# Mutating a nanobody against a glycine reductase complex protein

The target's chain ended in a phenylalanine, and the starting nanobody gathered framework and loop residues around it. That residue marked one part of the binding site on a glycine reductase complex protein from Vescimonas. All structures and binding effects described here were computed, not measured.

Target sequence: MYLIVTNNPMAAKEFAGQGEVRLYPEDTYREILVRARDLVYIGHRLCNHPLYGSLRPHETPYRTVVLSDRPQTPDEEECLIMSEAITRIDTFTPPDRAKMPQRILEDYQMIDCSLVRNTFAF

Starting nanobody: QVQLAESGGGLVQAGGSLRLSCAASGRSFFIDAMGWFRQAPGKERDFVAGIERALGSTYYADSVKGRFTITRDNYKNTLYLQMDSLKPEDTAVYYCKGRIFNSDTLEEYDVWGQGTLVTVSS

Here is the predicted structure of the unmutated complex.
């Protein structure tokens, strides 16, 4: 089972069967990364890279981070991954959700879900 | 860069068991998916089993379903393949493959291990 931290209501609905979903619909992408970082800092394992995907981080307002459901000994490399991801995202101007049409927001929600599903391609 | 190292190959009697390991090492990397492939003499490299990191979905070639079990220790960046009820047809060089996300470049690429020989005698 997983702990899923997201600002994407579509992901919260789709992945409810995978574990505990913590939905923060008013959070920015960055705020989701900060919440996930704090969980990694106390020992939750990072299951997907916070910047993973075919889209540049600055194009989407949505992100879903998948973590282990229980904390263990904190992993120094995963802590660094989270801190560096936040530093990277801070180099971009975030998208303004208030200026985006609802259809475009829903498209980004669908893309975020597809990145979590991770198609196995060997 | 990232390196994958297989171990655990050897000679085993038909009906026996073997456990392969694949350890990942390197800097600034995240493993999105890992898998096992095999190449018998005179044949192409064939998929055996795979596991995704985010939701841990597993996939098996039909020829190994119910006999082989893939597992992953994300904490140690180690992939395992438990091979039970081995048959002479399982004789091959077994390769570990990883799909890597580089945290520094945000690029994805595939990495192969050197291979480990499994011989199943009748």
């Amino acid at each position: 089972m997983y702990l899923i931290v997201t600002n994407n209501p579509m992901a919260a609905k789709e992945f409810a069967g995978q574990g505990e979903v913590r939905l923060y619909p008013e959070d920015t992408y960055r705020e989701i990364l900060v919440r996930a970082r704090d969980l990694v800092y106390i020992g939750h394992r990072l299951c997907n890279h916070p910047l993973y995907g075919s889209l540049r981080p600055h194009e989407t307002p949505y992100r879903t981070v998948v973590l282990s459901d229980r904390p263990q000994t904190p992993d120094e490399e995963e802590c660094l991954i989270m801190s560096e991801a936040i530093t990277r995202i801070d180099t971009f101007t975030p998208p303004d959700r208030a200026k985006m049409p609802q259809r475009i927001l829903e498209d980004y929600q669908m893309i975020d879900c597809s990145l979590v599903r991770n198609t196995f391609a060997f | 860069q990232v390196q994958l190292a297989e171990s655990g190959g050897g000679l085993v009697q038909a009906g026996g068991s073997l456990r392969l390991s694949c350890a990942a090492s390197g800097r600034s990397f995240f493993i999105d998916a890992m898998g096992w492939f095999r190449q018998a003499p005179g044949k192409e490299r064939d998929f055996v089993a795979g596991i995704e990191r985010a939701l841990g979905s597993t996939y098996y070639a039909d020829s190994v379903k119910g006999r082989f079990t893939i597992t992953r220790d994300n904490y140690k960046n180690t992939l395992y393949l438990q091979m039970d009820s081995l048959k002479p047809e399982d004789t091959a060089v077994y390769y570990c493959k990883g799909r890597i996300f580089n945290s520094d470049t945000l690029e994805e690429y595939d990495v192969w291990g050197q291979g480990t020989l499994v011989t199943v005698s009748s």

Residues are numbered sequentially along each chain, not by an antibody scheme. Besides the terminal F122, the site included the target's loop from R45 to L55 and a helix bearing E78, I81 and R88. Each mutant was built from the best design so far, the incumbent, and compared with it.

## I51→N/A54→V

With I51→N/A54→V swapped into CDR2, the nanobody ended up a weaker predicted binder. I51 had only grazed target F120, while A54 had shared a backbone hydrogen bond with target C47. The mutant could not be placed reliably on the target, so its contacts offered no explanation.

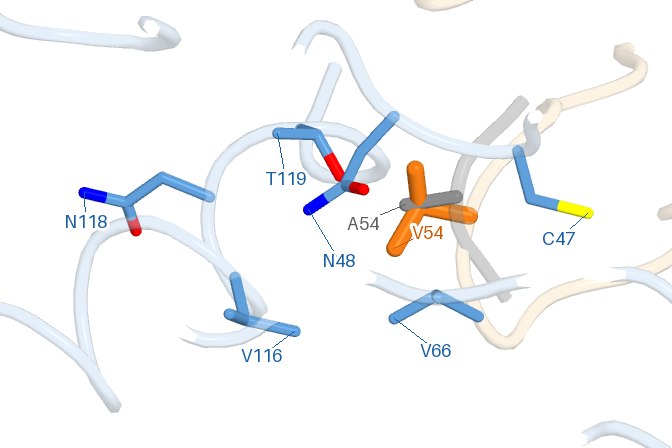
A54→V, with the old side chain gray, the new one orange and target residues, including C47, N48 and V116, blue. These views use one predicted model apiece and draw its polar contacts as dashes; the text goes by what most predictions agree on, which may be fewer bonds.

## F101→L

F101→L in CDR3 gave a predicted affinity about level with the incumbent's. Phenylalanine had rested against target H49 and Y52, and leucine kept only H49, while the binder's Y75 gained a backbone hydrogen bond to target R45. A smaller hydrophobic residue seemed tolerable, but F101 stayed.

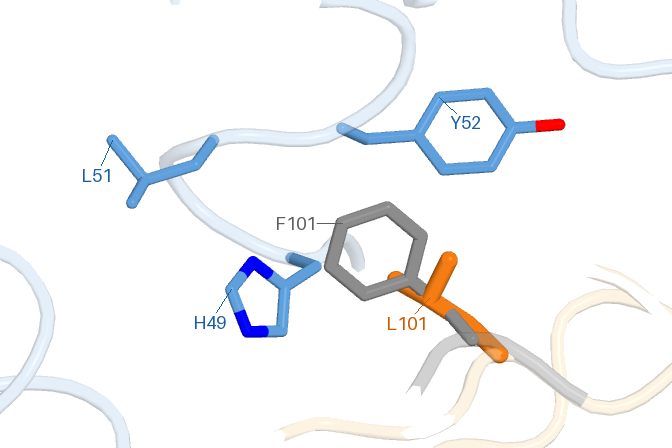
F101→L beside target H49, L51 and Y52.

## D32→N

In the D32→N mutant, the binder's modelled hold on the target was stronger. This CDR1 aspartate had leaned on target Y52, whereas asparagine only brushed C47 and N48. The pose shifted, bringing binder F30, E52 and A54 against target I81, Y2 and R45, respectively, while CDR2 gave up some packing elsewhere.

Removing the charge may have let the whole nanobody settle better. This mutant became the incumbent.

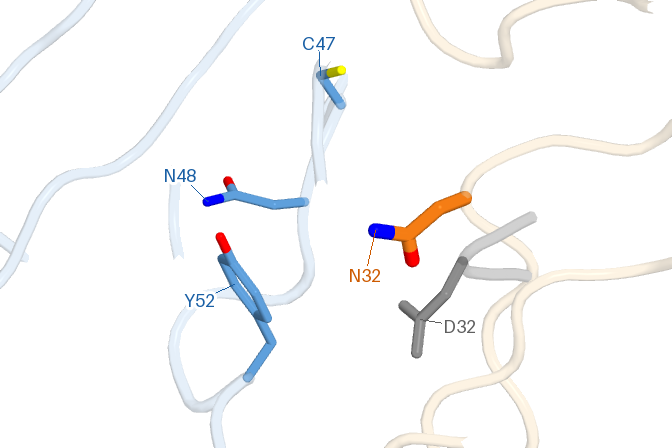
D32→N beside target C47, N48 and Y52.

## S57→T

Scoring S57→T suggested essentially unchanged binding. Neither serine nor threonine at this CDR2 position kept in contact with the target, and the mutation was set aside.

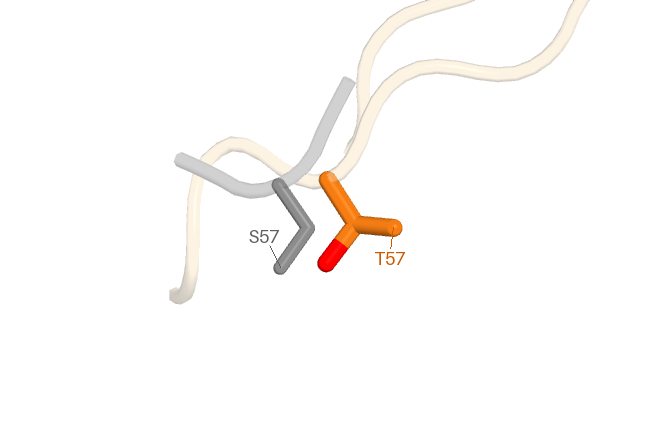
S57→T, with no target residue near enough to draw.

## A54→T/Y59→F

Compared with the incumbent, the binder carrying A54→T/Y59→F showed a large loss of predicted affinity. In CDR2, A54 had nestled among target R45, C47 and S68, but threonine touched only C47. Y59 had met target F122, a contact that phenylalanine did not sustain.

A branched side chain may have fitted poorly at 54, or the tyrosine hydroxyl may have helped position its ring. The pair could not separate these possibilities.

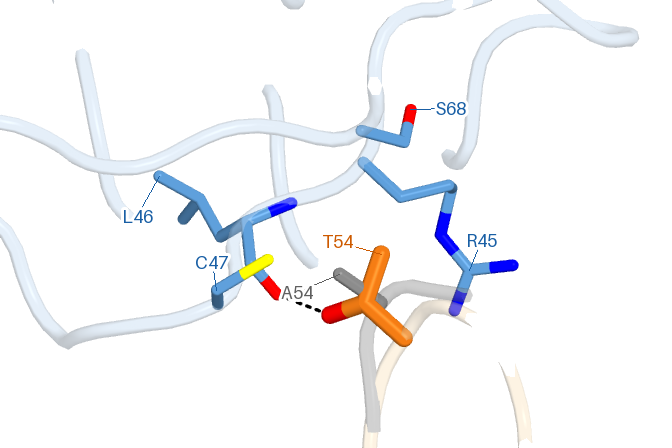
A54→T beside target R45, L46, C47 and S68.

## A33→R/S57→T

The model estimated that A33→R/S57→T greatly boosted binding. In CDR1, A33 had simply touched target F122. Arginine lay against both F120 and F122 and hydrogen-bonded to target Y2 and the backbone of T119 and F120. The binder's N32 also gained packing and a hydrogen bond with target C47.

Arginine plausibly suited this spot because its long chain can lie along aromatic rings while its tip donates hydrogen bonds to the carbonyls at a helix end. T57 still made no lasting contact and had been neutral alone, so R33 probably supplied the gain. Both mutations were carried forward.

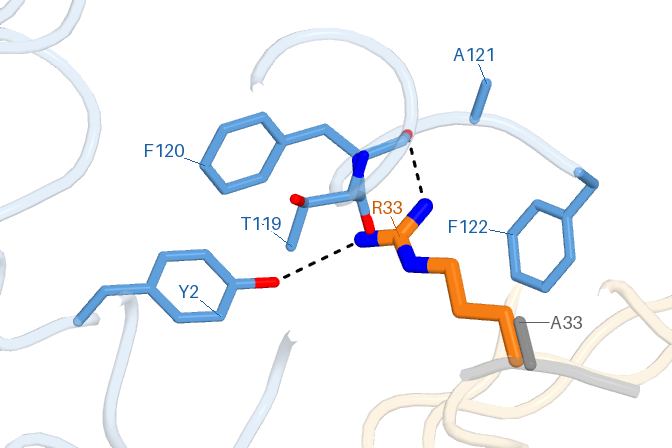
A33→R beside target Y2, T119, F120 and F122.

## F30→I

Swapping in F30→I left a far weaker binder in the prediction. The CDR1 ring had spanned target L46, C47, N48, H49 and I81, bridging loop and helix. Isoleucine held none of these, and the binder's N32 lost its hydrogen bond to target C47. Hydrophobicity was apparently not enough without the ring's reach and flat shape.

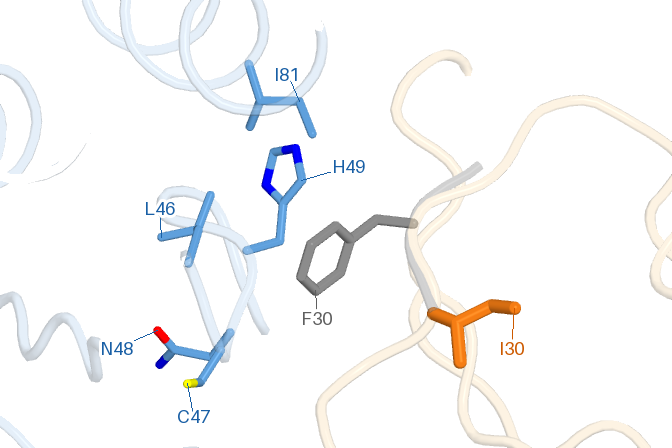
F30→I beside target L46 to H49 and I81.

## F101→Q/T105→N

With F101→Q/T105→N in CDR3, computed affinity decreased. Glutamine kept target H49 and Y52, added N48 and hydrogen-bonded to the H49 backbone, but lost L51. N105 gave up threonine's faint contact with target L55. New polar contacts may not have repaid the lost hydrophobic packing, though either mutation could have been responsible.

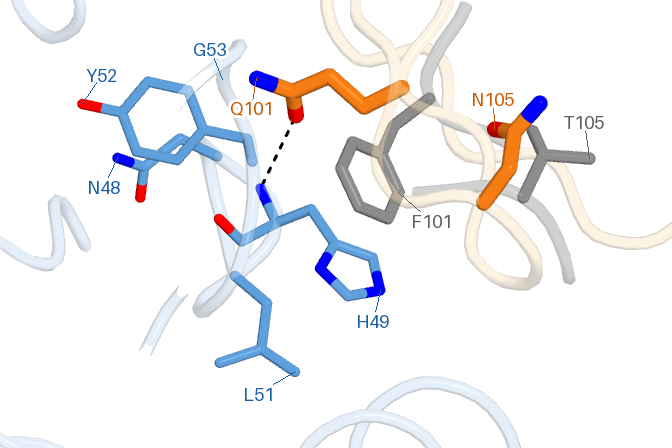
F101→Q/T105→N beside target N48, H49, L51 and Y52.

## F101→Y/S103→R

The F101→Y/S103→R mutant had a weaker predicted hold on the target. Tyrosine kept target H49 and Y52 but lost L51. Further along CDR3, S103's backbone hydrogen bond to target R88 gave way to arginine salt bridges with target E77 and E84. Such bridges often yield little when water competes for the charges, although the two mutations' effects were not separated.

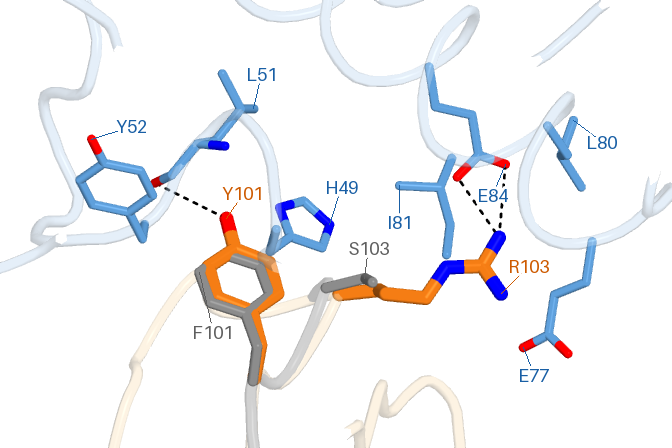
F101→Y/S103→R beside target H49, L51, Y52, E77 and E84.

## S103→L

The calculation for S103→L suggested better binding. Leucine traded the backbone hydrogen bond to target R88 for packing against I81. Covering that nonpolar part of the helix seemingly outweighed the lost bond, along with lost contacts from binder F30 to target H49 and from binder F101 to target Y52. This mutant became the incumbent.

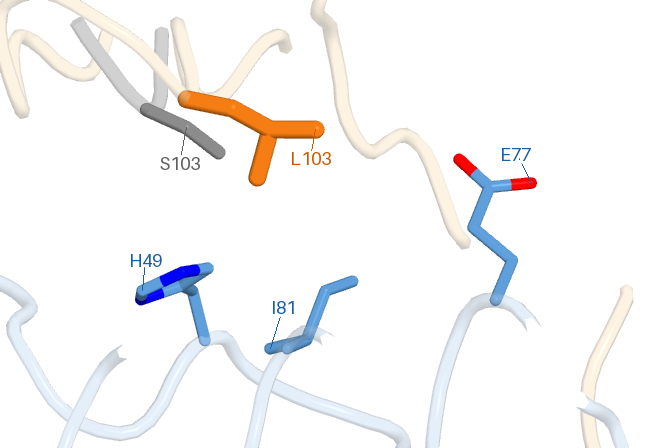
S103→L beside target H49, E77 and I81.

## F29→K/F101→Q

Against the incumbent, the binder carrying F29→K/F101→Q lost predicted affinity. In CDR1, F29 had no stable target partner, and lysine barely reached target E77. Glutamine at 101 kept target H49 but again let go of L51, a plausible cost that this pair did not isolate.

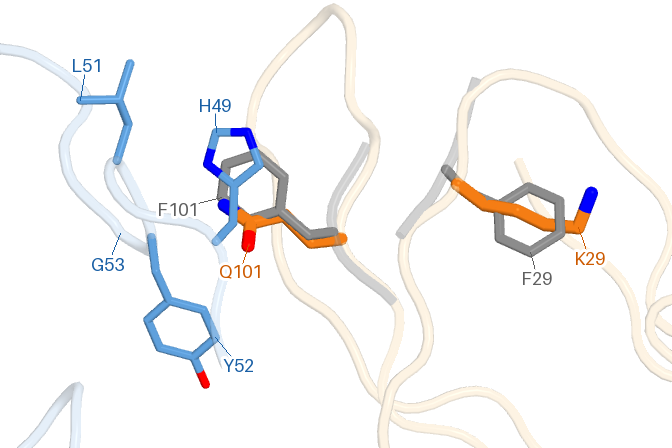
F29→K/F101→Q, with target H49, L51, Y52 and G53.

## I51→L

By the model's estimate, I51→L left binding about the same. Both isomers merely skimmed target F122. Elsewhere in CDR2, L55 gained contact with target M1 and E52 lost its hydrogen bond to target Y2. The incumbent stayed.

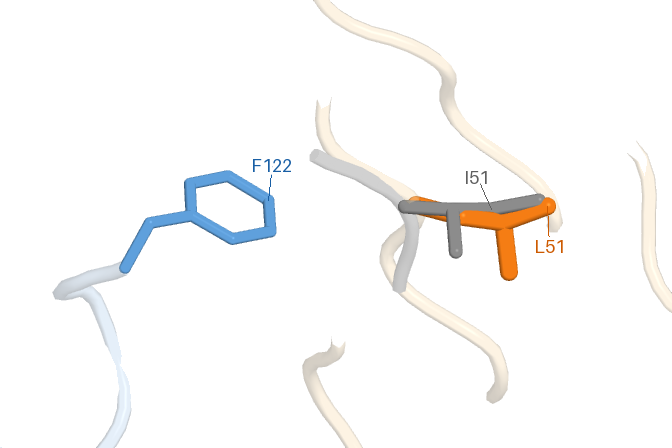
I51→L beside target F122.

## F30→W/R33→S

With F30→W/R33→S swapped in, the nanobody was predicted to bind far more weakly. Tryptophan covered much the same target patch as phenylalanine, exchanging C47 for H49. Serine kept target F122 but lost the packing on F120 and all of arginine's hydrogen bonds. That pointed to position 33 as the likelier cause and left tryptophan's own effect unknown.

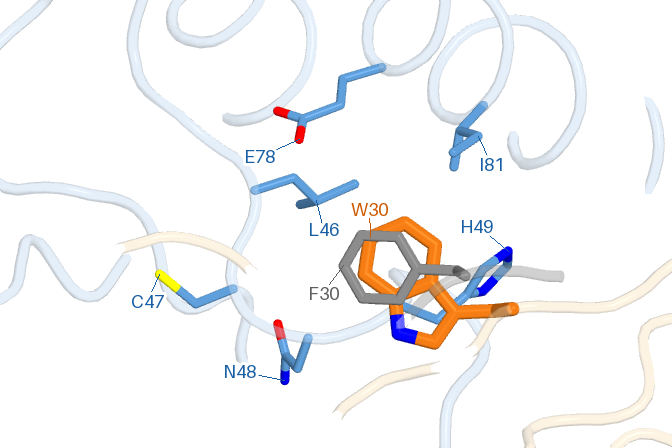
F30→W beside target L46 to H49, E78 and I81.

## R33→A

With R33→A on the binder, computed affinity fell sharply. Alanine touched only target F122, and the hydrogen bonds to Y2, T119 and F120 vanished. Binder F30 and N32 also slipped off target C47, and framework F37 off target F122. Because T57 remained, this reversal isolated the arginine and supported crediting it with the earlier gain.

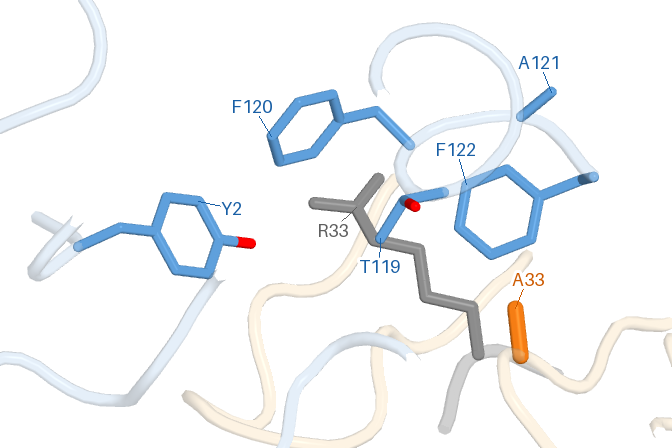
R33→A beside target Y2, T119, F120 and F122.

## F29→L/F101→Y

In the F29→L/F101→Y mutant, the modelled hold was weaker. Neither residue at 29 engaged the target steadily. Tyrosine at 101 kept target H49 but exchanged L51 for Y52, and binder E108 gained a hydrogen bond to the backbone of target G53. The added hydroxyl may have displaced the ring, though an indirect effect of L29 remained possible.

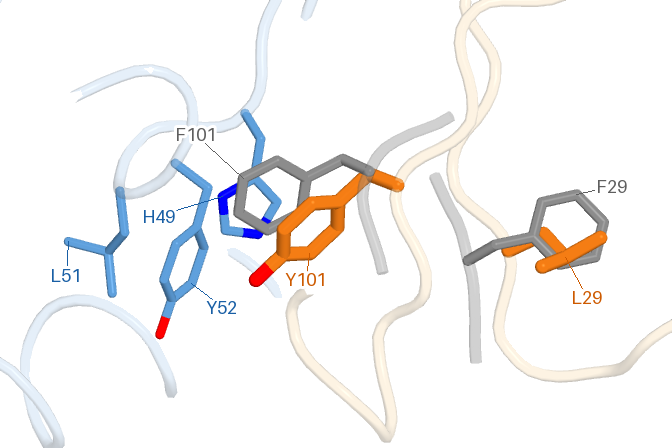
F29→L/F101→Y, with target H49, L51 and Y52.

## N102→D

Scoring N102→D suggested no real change in binding. Neither side chain at this CDR3 position had a lasting target contact, so the new charge presumably had little to act on. N102 stayed.

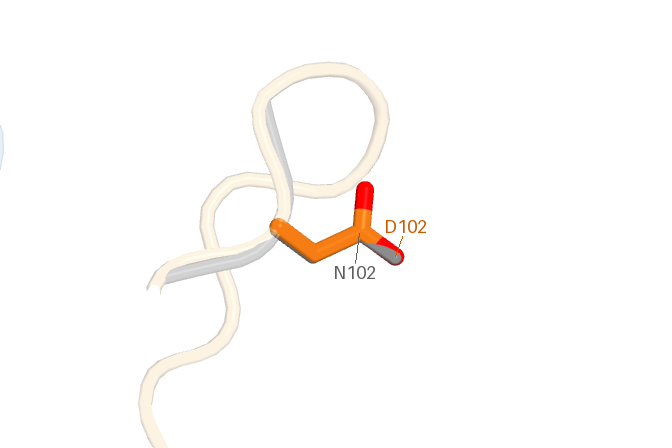
N102→D, with no target residue near enough to draw.

## D104→R

Relative to the incumbent, the binder carrying D104→R showed about the same predicted affinity. Aspartate and arginine at this CDR3 position each only brushed target R88, probably too loosely for the charge reversal to matter. The mutation was not kept.

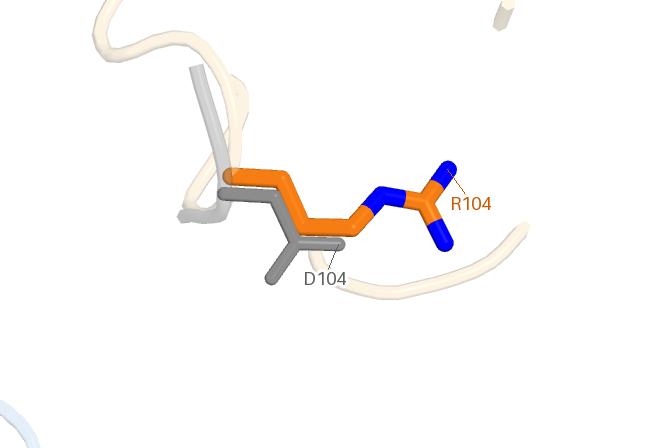
D104→R, with no target residue near enough to draw.

## The final design: D32→N/A33→R/S57→T/S103→L

The best design was the incumbent established by S103→L. It was predicted to bind far better than the starting nanobody, and its interface was modelled with confidence.

Final nanobody: QVQLAESGGGLVQAGGSLRLSCAASGRSFFINRMGWFRQAPGKERDFVAGIERALGTTYYADSVKGRFTITRDNYKNTLYLQMDSLKPEDTAVYYCKGRIFNLDTLEEYDVWGQGTLVTVSS

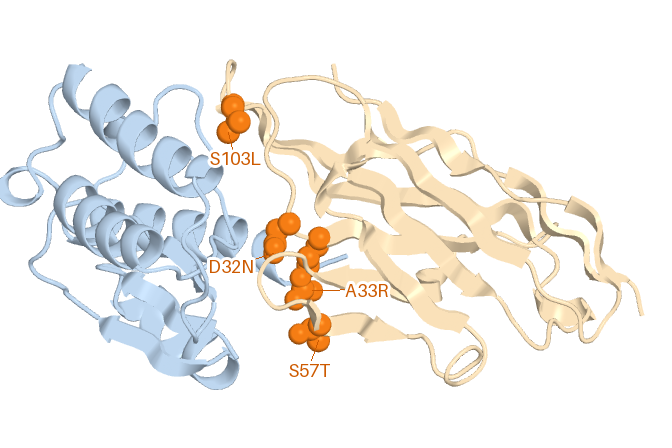
The final complex, with the target pale blue, the binder pale orange and side chains that differ from the start as orange spheres.

## What this target wants from a binder

The predictions favored two anchors in CDR1. Arginine at 33 hydrogen-bonded to target Y2 and the backbone of T119 and F120 while lying against F120 and F122. Phenylalanine at 30 bridged the target's L46 to N48 stretch and I81. Between these anchors, neutral asparagine at 32 did better than aspartate.

In CDR3, they favored hydrophobic side chains: leucine at 103 against target I81, and phenylalanine at 101 against target H49 and L51, although leucine at 101 did about as well in the starting design. Binder positions 57, 102 and 104 were indifferent to the mutations tried, and 51 accepted leucine.

The clearest things to avoid were shrinking R33 and replacing F30 with isoleucine. Glutamine or tyrosine at 101 and branched residues at 54 also looked unfavorable, with less certainty because they appeared only in double mutants. Extra hydrogen bonds or salt bridges from CDR3 did not guarantee better predicted binding.